The target was a KH domain-containing protein from the Terrabacteria group.

Target sequence: MRDYEALVRTIITPLVKNEKALLIRQTNEGQRIIINIFAESDDIAVLIGRRGVIANALREVVSVAGKLDEEHVFLRFEALDENK

Starting nanobody, numbered sequentially like the target: QVQLVESGGGLVQAGGSLRLSCAASGSIISIPVVGWYRQAPGKERELVAAIIIDWPPYYADSVKGRFTISRDNAKNTVYLQMNSLKPEDTAVYYCNFLVIQNKNKQGSLGMYWGKGTPVTVSS

Structure prediction before any mutation:
């Protein structure tokens, strides 16, 4: 199986300010693979983009990547810095 | 801004070959994903082939063994070599680039689509 966490890290690392706080974790939910992206709130906003345009592009990429393994791969975004 | 220029489509008899090209220009840091999609009349757009970073290429089952995707990073260009063409390959073909570009000294991600190049395969 391909390393989807490494793929996502390669693409999004140039986009974020605080890459040291960037955490990417795969979880399995039934037949689906979820790539969870944790970052500071400002970096999450960048990864989502205006009207969700960046997030949708990233979702398409992981969906296409999943086809190589016949897997359904999804993204989830989580902010780390509540009450910061 | 990024611009895509497609070429290489047209009319060809079944069994023939065509080579599609798509070149990106503009403010580009890198292009981690390139791909080709197609849309036949009355059908949804479908992924045909893709290259993700340095992973092995993806191909739809319907084109495996007949189509080859390749890229020339120096020219920011992706190609689709289409051999042994069949009438069911008739569609408008679209290139798709995922581009990392520099905006305000920060990386920015954009997804860009070509305008489409028609391919008709006659029997």
């Amino acid at each position: 199986m391909r390393d989807y966490e490494a793929l996502v890290r390669t693409i999004i690392t140039p986009l974020v300010k605080n890459e040291k706080a960037l955490l990417i974790r795969q979880t399995n939910e039934g037949q689906r693979i979820i790539i969870n992206i944790f970052a500071e709130s400002d970096d999450i906003a960048v990864l989502i983009g205006r009207r969700g345009v960046i997030a949708n592009a990233l979702r398409e990429v992981v969906s296409v990547a999943g086809k190589l393994d016949e897997e359904h791969v999804f993204l989830r975004f989580e902010a780390l810095d509540e009450n910061k | 801004q990024v611009q895509l220029v497609e070429s290489g489509g047209g009319l060809v008899q079944a069994g023939g070959s065509l080579r599609l090209s798509c070149a990106a220009s503009g403010s580009i840091i890198s292009i981690p994903v390139v791909g080709w999609y197609r849309q036949a009349p009355g059908k949804e757009r479908e992924l045909v082939a893709a290259i993700i970073i340095d992973w092995p290429p993806y191909y739809a089952d319907s084109v495996k063994g007949r189509f080859t995707i390749s890229r020339d990073n120096a020219k920011n260009t992706v190609y689709l070599q289409m051999n042994s063409l069949k009438p069911e390959d008739t569609a408008v073909y679209y290139c798709n680039f995922l581009v990392i570009q520099n905006k305000n000294k920060q990386g920015s991600l954009g997804m860009y689509w070509g305008k489409g190049t028609p391919v008709t395969v006659s029997s």

All structures and effects described here came from computation, and none was measured experimentally.

## Candidate 1

Mutating the binder's isoleucine 52 to valine and leucine 98 to valine increased predicted affinity. In CDR2, Val52 kept the target's Leu7 and Ala65 but gave up Val64. In CDR3, Val98 still met the target's Val61 but no longer Ile11. Shorter hydrophobic side chains may have let the binder settle better against these helices, though neither was tested alone. This became the running best.

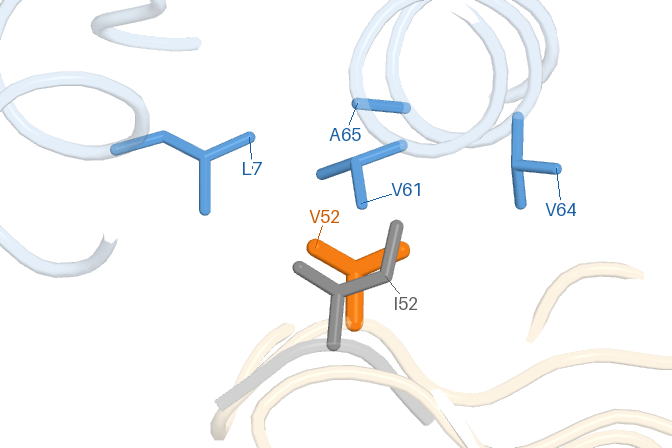
Isoleucine 52 to valine beside the target's Leu7, Val61, Val64 and Ala65, with the old side chain gray, the new one orange and target residues blue. Throughout, dashed lines are the polar contacts of just the one model drawn; the text goes by what most predictions agree on, which may be fewer bonds.

## Candidate 2

With valine 52 to tyrosine, proline 57 to phenylalanine and isoleucine 100 to serine, predicted affinity fell sharply below the running best. No reliable binding arrangement emerged. Aromatic rings may have crowded CDR2, where Val52 had fitted against the target's Leu7 and Ala65 and Pro57 had only grazed Leu68.

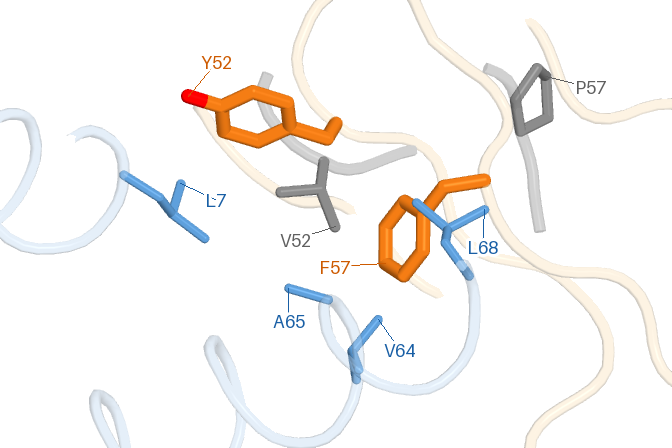
Valine 52 to tyrosine and proline 57 to phenylalanine, overlaid on the earlier pose near the target's Leu7, Ala65 and Leu68.

## Candidate 3

Combining isoleucine 53 to valine, valine 98 to leucine and glycine 107 to arginine lowered predicted affinity. Val53 still met the target's Leu7, and Leu98 regained Ile11. In CDR3, however, Arg107 merely rested against the target's Pro14, where glycine had made a backbone hydrogen bond. The binder's Val52, Ile100 and Leu109 also lost contacts, which perhaps outweighed the gain.

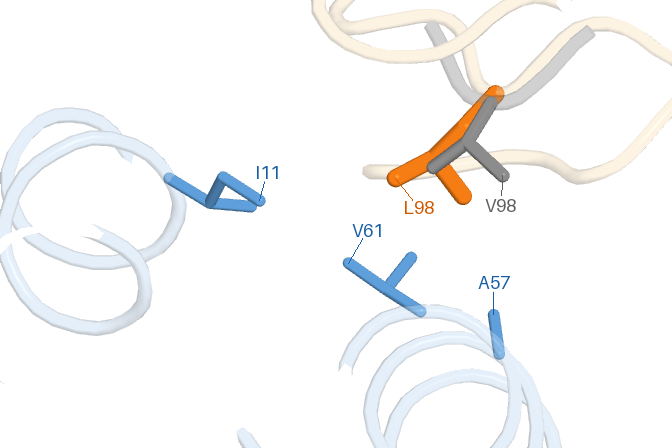
Valine 98 to leucine beside the target's Ile11, Ala57 and Val61.

## Candidate 4

After tryptophan 55 to serine, proline 56 to tyrosine and glutamine 106 to lysine, the modelled interface deteriorated greatly. The binder's placement became uncertain. Pro56 had touched the target's Arg2, and Gln106 had been peripheral, but Trp55 in CDR2 had spanned Arg2, Tyr4, Leu7, Ala65 and Leu68. Serine probably could not replace that broad ring.

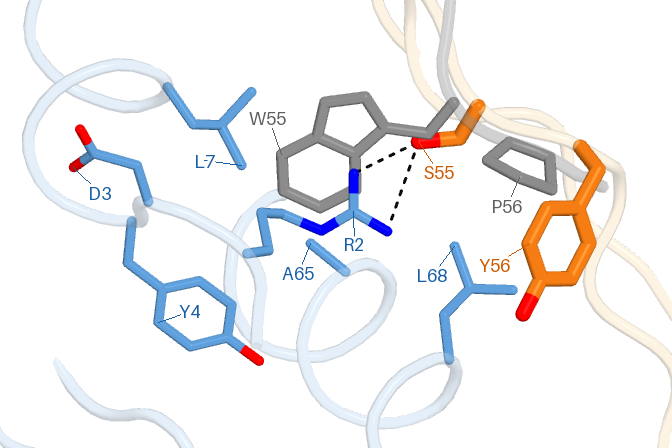
Tryptophan 55 to serine and proline 56 to tyrosine near the target's Arg2, Tyr4, Leu7 and Leu68.

## Candidate 5

The candidate carrying proline 57 to tryptophan and methionine 111 to phenylalanine was expected to be a much weaker binder. It could not be placed reliably. Pro57 had skimmed the target's Leu68, while flexible Met111 in CDR3 had lain against Ala57 and Glu60. Either site may have lacked room for a rigid aromatic ring.

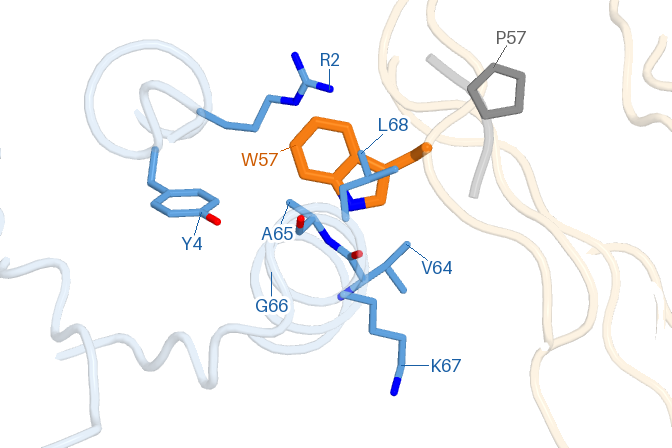
Proline 57 to tryptophan, overlaid on the earlier pose near the target's Lys67 and Leu68.

## Candidate 6

Mutating proline 32 to phenylalanine and glycine 107 to serine improved the modelled interface. In CDR1, Phe32 reached the target's Thr10 as well as Ile11, while Ser107 rested on Pro14 without glycine's hydrogen bond. The binder's Val52 regained the target's Val64, although Trp55, Pro56 and Leu109 shed contacts. Wider coverage of the target's first helix may have helped. Both mutations entered the running best.

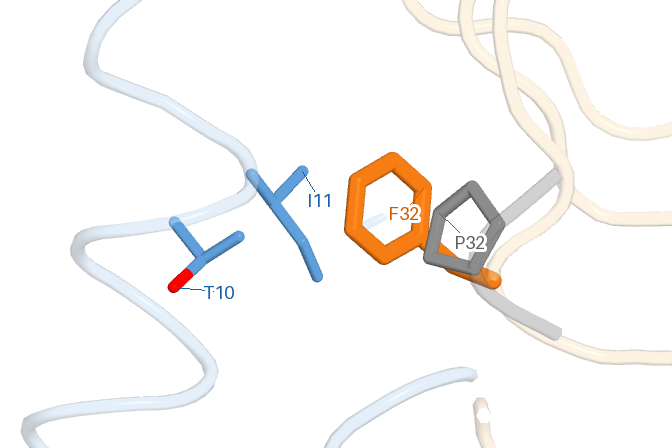
Proline 32 to phenylalanine beside the target's Thr10 and Ile11.

## Candidate 7

Predicted affinity dropped steeply with tryptophan 55 to phenylalanine and tyrosine 58 to isoleucine. Phe55 gained the target's Tyr4 but lost Leu68. Ile58, also in CDR2, kept Leu68 but traded Lys67 for Val64, which the binder's framework Leu47 stopped touching. The larger original rings probably covered this helix end better.

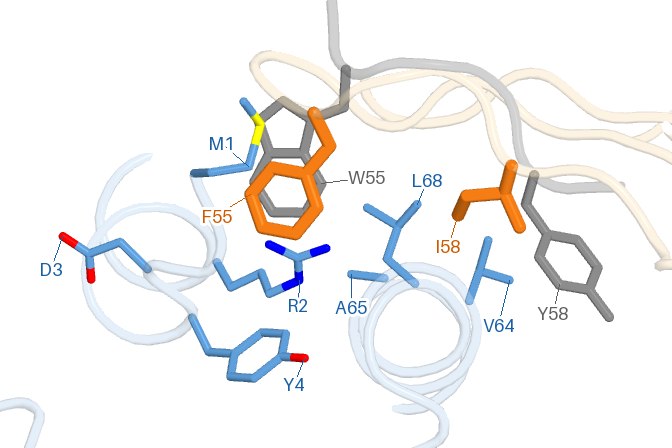
Tryptophan 55 to phenylalanine and tyrosine 58 to isoleucine near the target's Tyr4, Val64 and Leu68.

## Candidate 8

Valine 52 to isoleucine, tryptophan 55 to phenylalanine and tyrosine 58 to leucine together gave far lower predicted affinity. Without a dependable arrangement, new contacts could not be read. The binder had accommodated Ile52 at the start, so suspicion fell more on replacing Trp55 and Tyr58, which had flanked the target's Leu68.

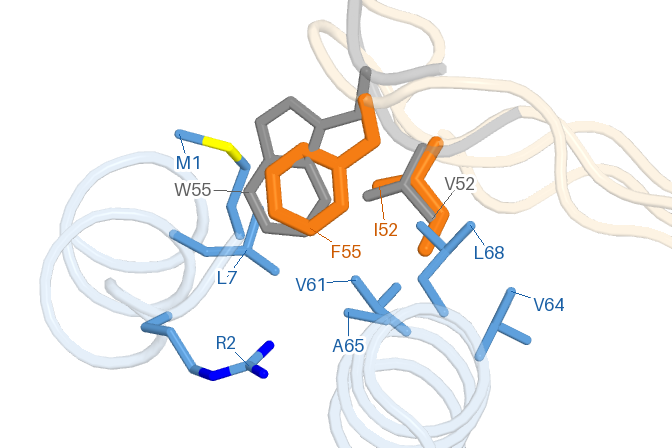
Tryptophan 55 to phenylalanine and valine 52 to isoleucine near the target's Leu7, Ala65 and Leu68.

## Candidate 9

The modelled interface deteriorated markedly with alanine 50 to valine and valine 52 to leucine. Val50 in CDR2 pressed on the target's Val64, which alanine had only brushed, but the binder's Leu47 lost that contact. Leu52 kept Ala65 while losing Leu7 and Val64. Extra bulk apparently disrupted a close fit.

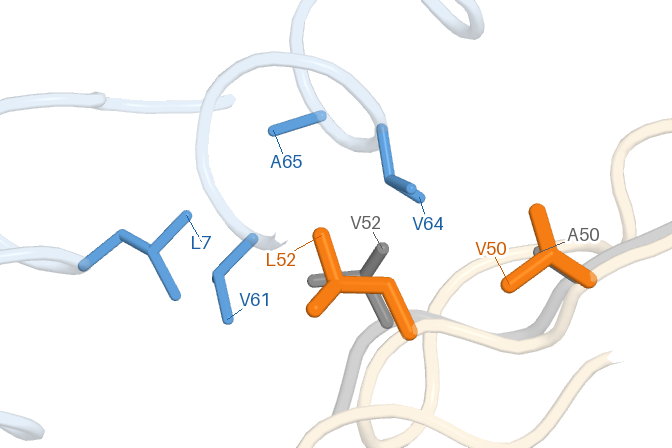
Valine 52 to leucine and alanine 50 to valine beside the target's Leu7, Val64 and Ala65.

## Candidate 10

A much weaker binder was expected from valine 52 to leucine, serine 107 to tryptophan and leucine 109 to alanine. Leu52 again held only the target's Ala65, and Trp107 reached nothing beyond Pro14. Leu109 in CDR3 had nestled among the target's Ile11, Ile54, Ala57 and Leu58, whereas alanine scarcely reached Leu15 and Ile54. Vacating that hydrophobic site was probably costly.

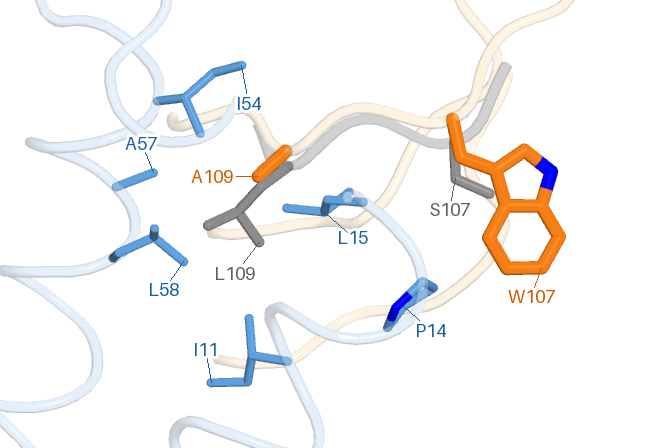
Leucine 109 to alanine and serine 107 to tryptophan near the target's Ile11, Pro14, Ile54 and Leu58.

## Candidate 11

Valine 34 to methionine and isoleucine 53 to valine left predicted affinity essentially unchanged. Position 34 in CDR1 made no lasting target contact with either side chain. Val53 drew back from the target's Leu7, suggesting that this contact mattered little. Neither mutation was kept.

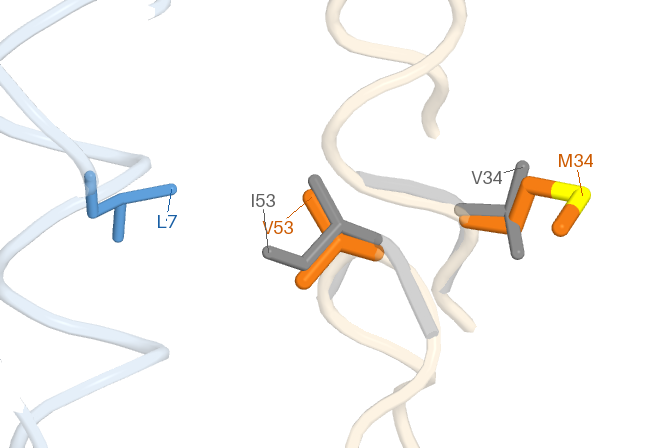
Isoleucine 53 to valine and valine 34 to methionine, with the target's Leu7.

## Candidate 12

With tryptophan 55 to glutamine and glycine 110 to asparagine, predicted affinity decreased greatly. Asn110 in CDR3 only grazed the target's Ala57, as glycine had. Gln55 kept the target's Arg2 and Leu68 but lost Leu7 and Ala65, and the binder's Ile53 also left Leu7. A polar amide seemed a poor cover for this largely hydrophobic patch.

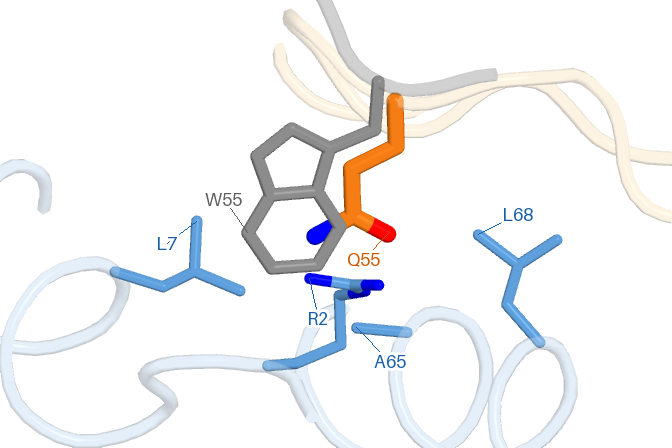
Tryptophan 55 to glutamine beside the target's Arg2, Leu7, Ala65 and Leu68.

## Candidate 13

Mutating valine 98 to methionine and serine 107 to alanine made predicted affinity far lower. Met98 reached the target's Glu60 as well as Val61, and Ala107 stayed on Pro14. The binder's Trp55 and Pro56 regained contacts, but Phe32, Val52 and Leu109 lost the target's Thr10, Val64 and Ile11, respectively. The longer methionine may have nudged the binder out of position.

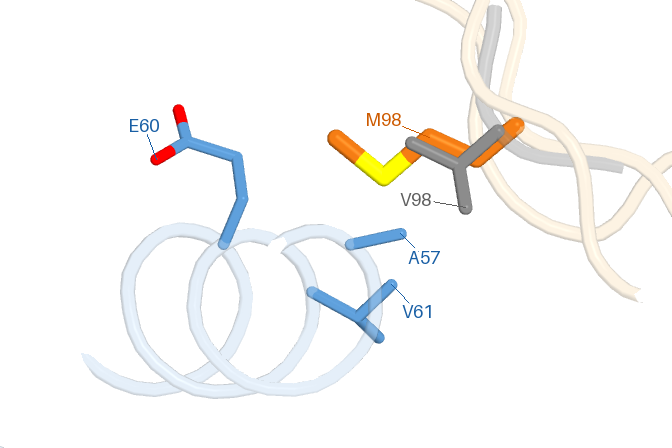
Valine 98 to methionine beside the target's Ala57, Glu60 and Val61.

## Candidate 14

The modelled interface deteriorated severely with phenylalanine 32 to leucine, alanine 50 to methionine and serine 107 to proline. No trustworthy arrangement was found, leaving the cause open. Leucine offered less surface to the target's Thr10 and Ile11, methionine may have crowded Val64, and proline may have constrained CDR3 beside Pro14.

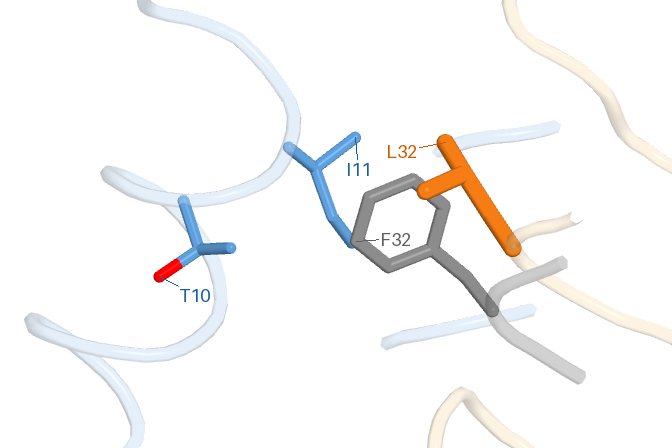
Phenylalanine 32 to leucine near the target's Thr10 and Ile11.

## Candidate 15

Phenylalanine 32 to isoleucine, proline 57 to alanine and isoleucine 100 to glycine held predicted affinity about level. Ile32 kept the target's Ile11 and exchanged Thr10 for Val61, while Ala57 remained at the fringe of Leu68. Gly100 in CDR3 lost the target's Ile11, and the binder's Met111 gained Asn56. These positions seemed tolerant, unless gains masked losses. The running best stayed.

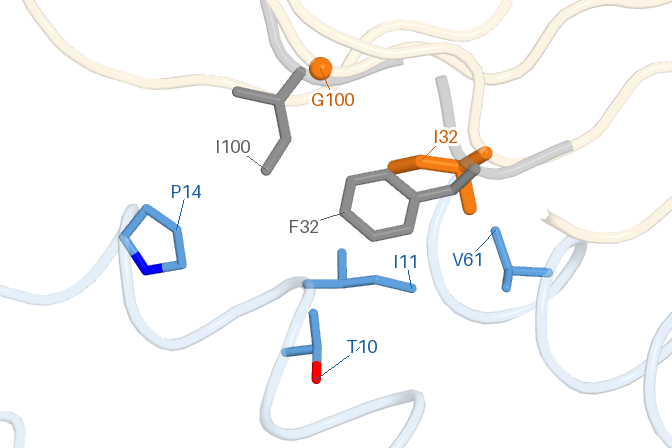
Phenylalanine 32 to isoleucine and isoleucine 100 to glycine near the target's Thr10, Ile11, Pro14 and Val61.

## Candidate 16

With serine 30 to arginine, valine 33 to leucine and serine 107 to asparagine, predicted affinity was higher. In CDR1, Arg30 just brushed the target's Thr10, which Phe32 released, and Leu33 extended from Val61 to Glu60 and Val64. Asn107 made a hydrogen bond to the backbone of the target's Pro14. Broader packing and this bond plausibly helped, though their shares were unresolved. All three mutations entered the running best.

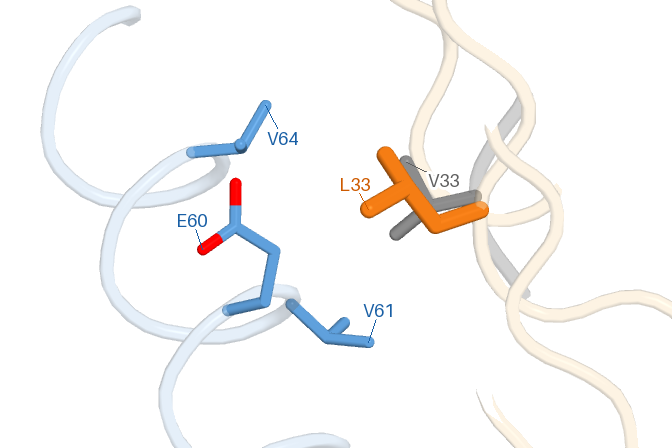
Valine 33 to leucine beside the target's Glu60, Val61 and Val64.

## The resulting design

Candidate 16 was the overall best, with a confidently modelled interface and far higher predicted affinity than the start. It carried the new residues Arg30, Phe32, Leu33, Val52, Val98 and Asn107.

Final sequence: QVQLVESGGGLVQAGGSLRLSCAASGSIIRIFLVGWYRQAPGKERELVAAIVIDWPPYYADSVKGRFTISRDNAKNTVYLQMNSLKPEDTAVYYCNFVVIQNKNKQNSLGMYWGKGTPVTVSS

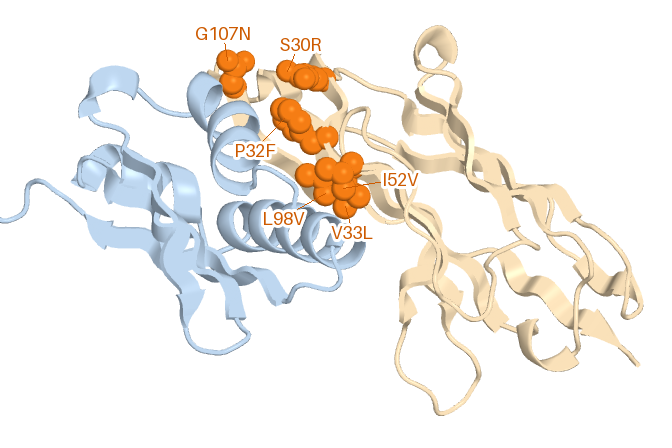
The final complex, with the target pale blue, the binder pale orange and side chains that differ from the start as orange spheres.

The predictions favored closely fitted hydrophobic side chains across the target's helices. On the binder, that meant Phe32 on the target's Ile11, Leu33 over Val61 and Val64, and Leu109 among Ile11, Ile54, Ala57 and Leu58. Compact valines suited position 52, against the target's Leu7, Val64 and Ala65, and position 98, against Ala57 and Val61. The large rings of Trp55 and Tyr58 were favored around the target's Leu68. Hydrogen bonds from framework Tyr37 to the target's Glu60 and from Asn107 to the Pro14 backbone completed the fit.

The predictions disfavored candidates that replaced the binder's Trp55 or Tyr58, shortened Leu109, enlarged positions 50, 52 or 98, or put aromatic rings at 57. Because mutations always came in groups, these preferences remained inferences.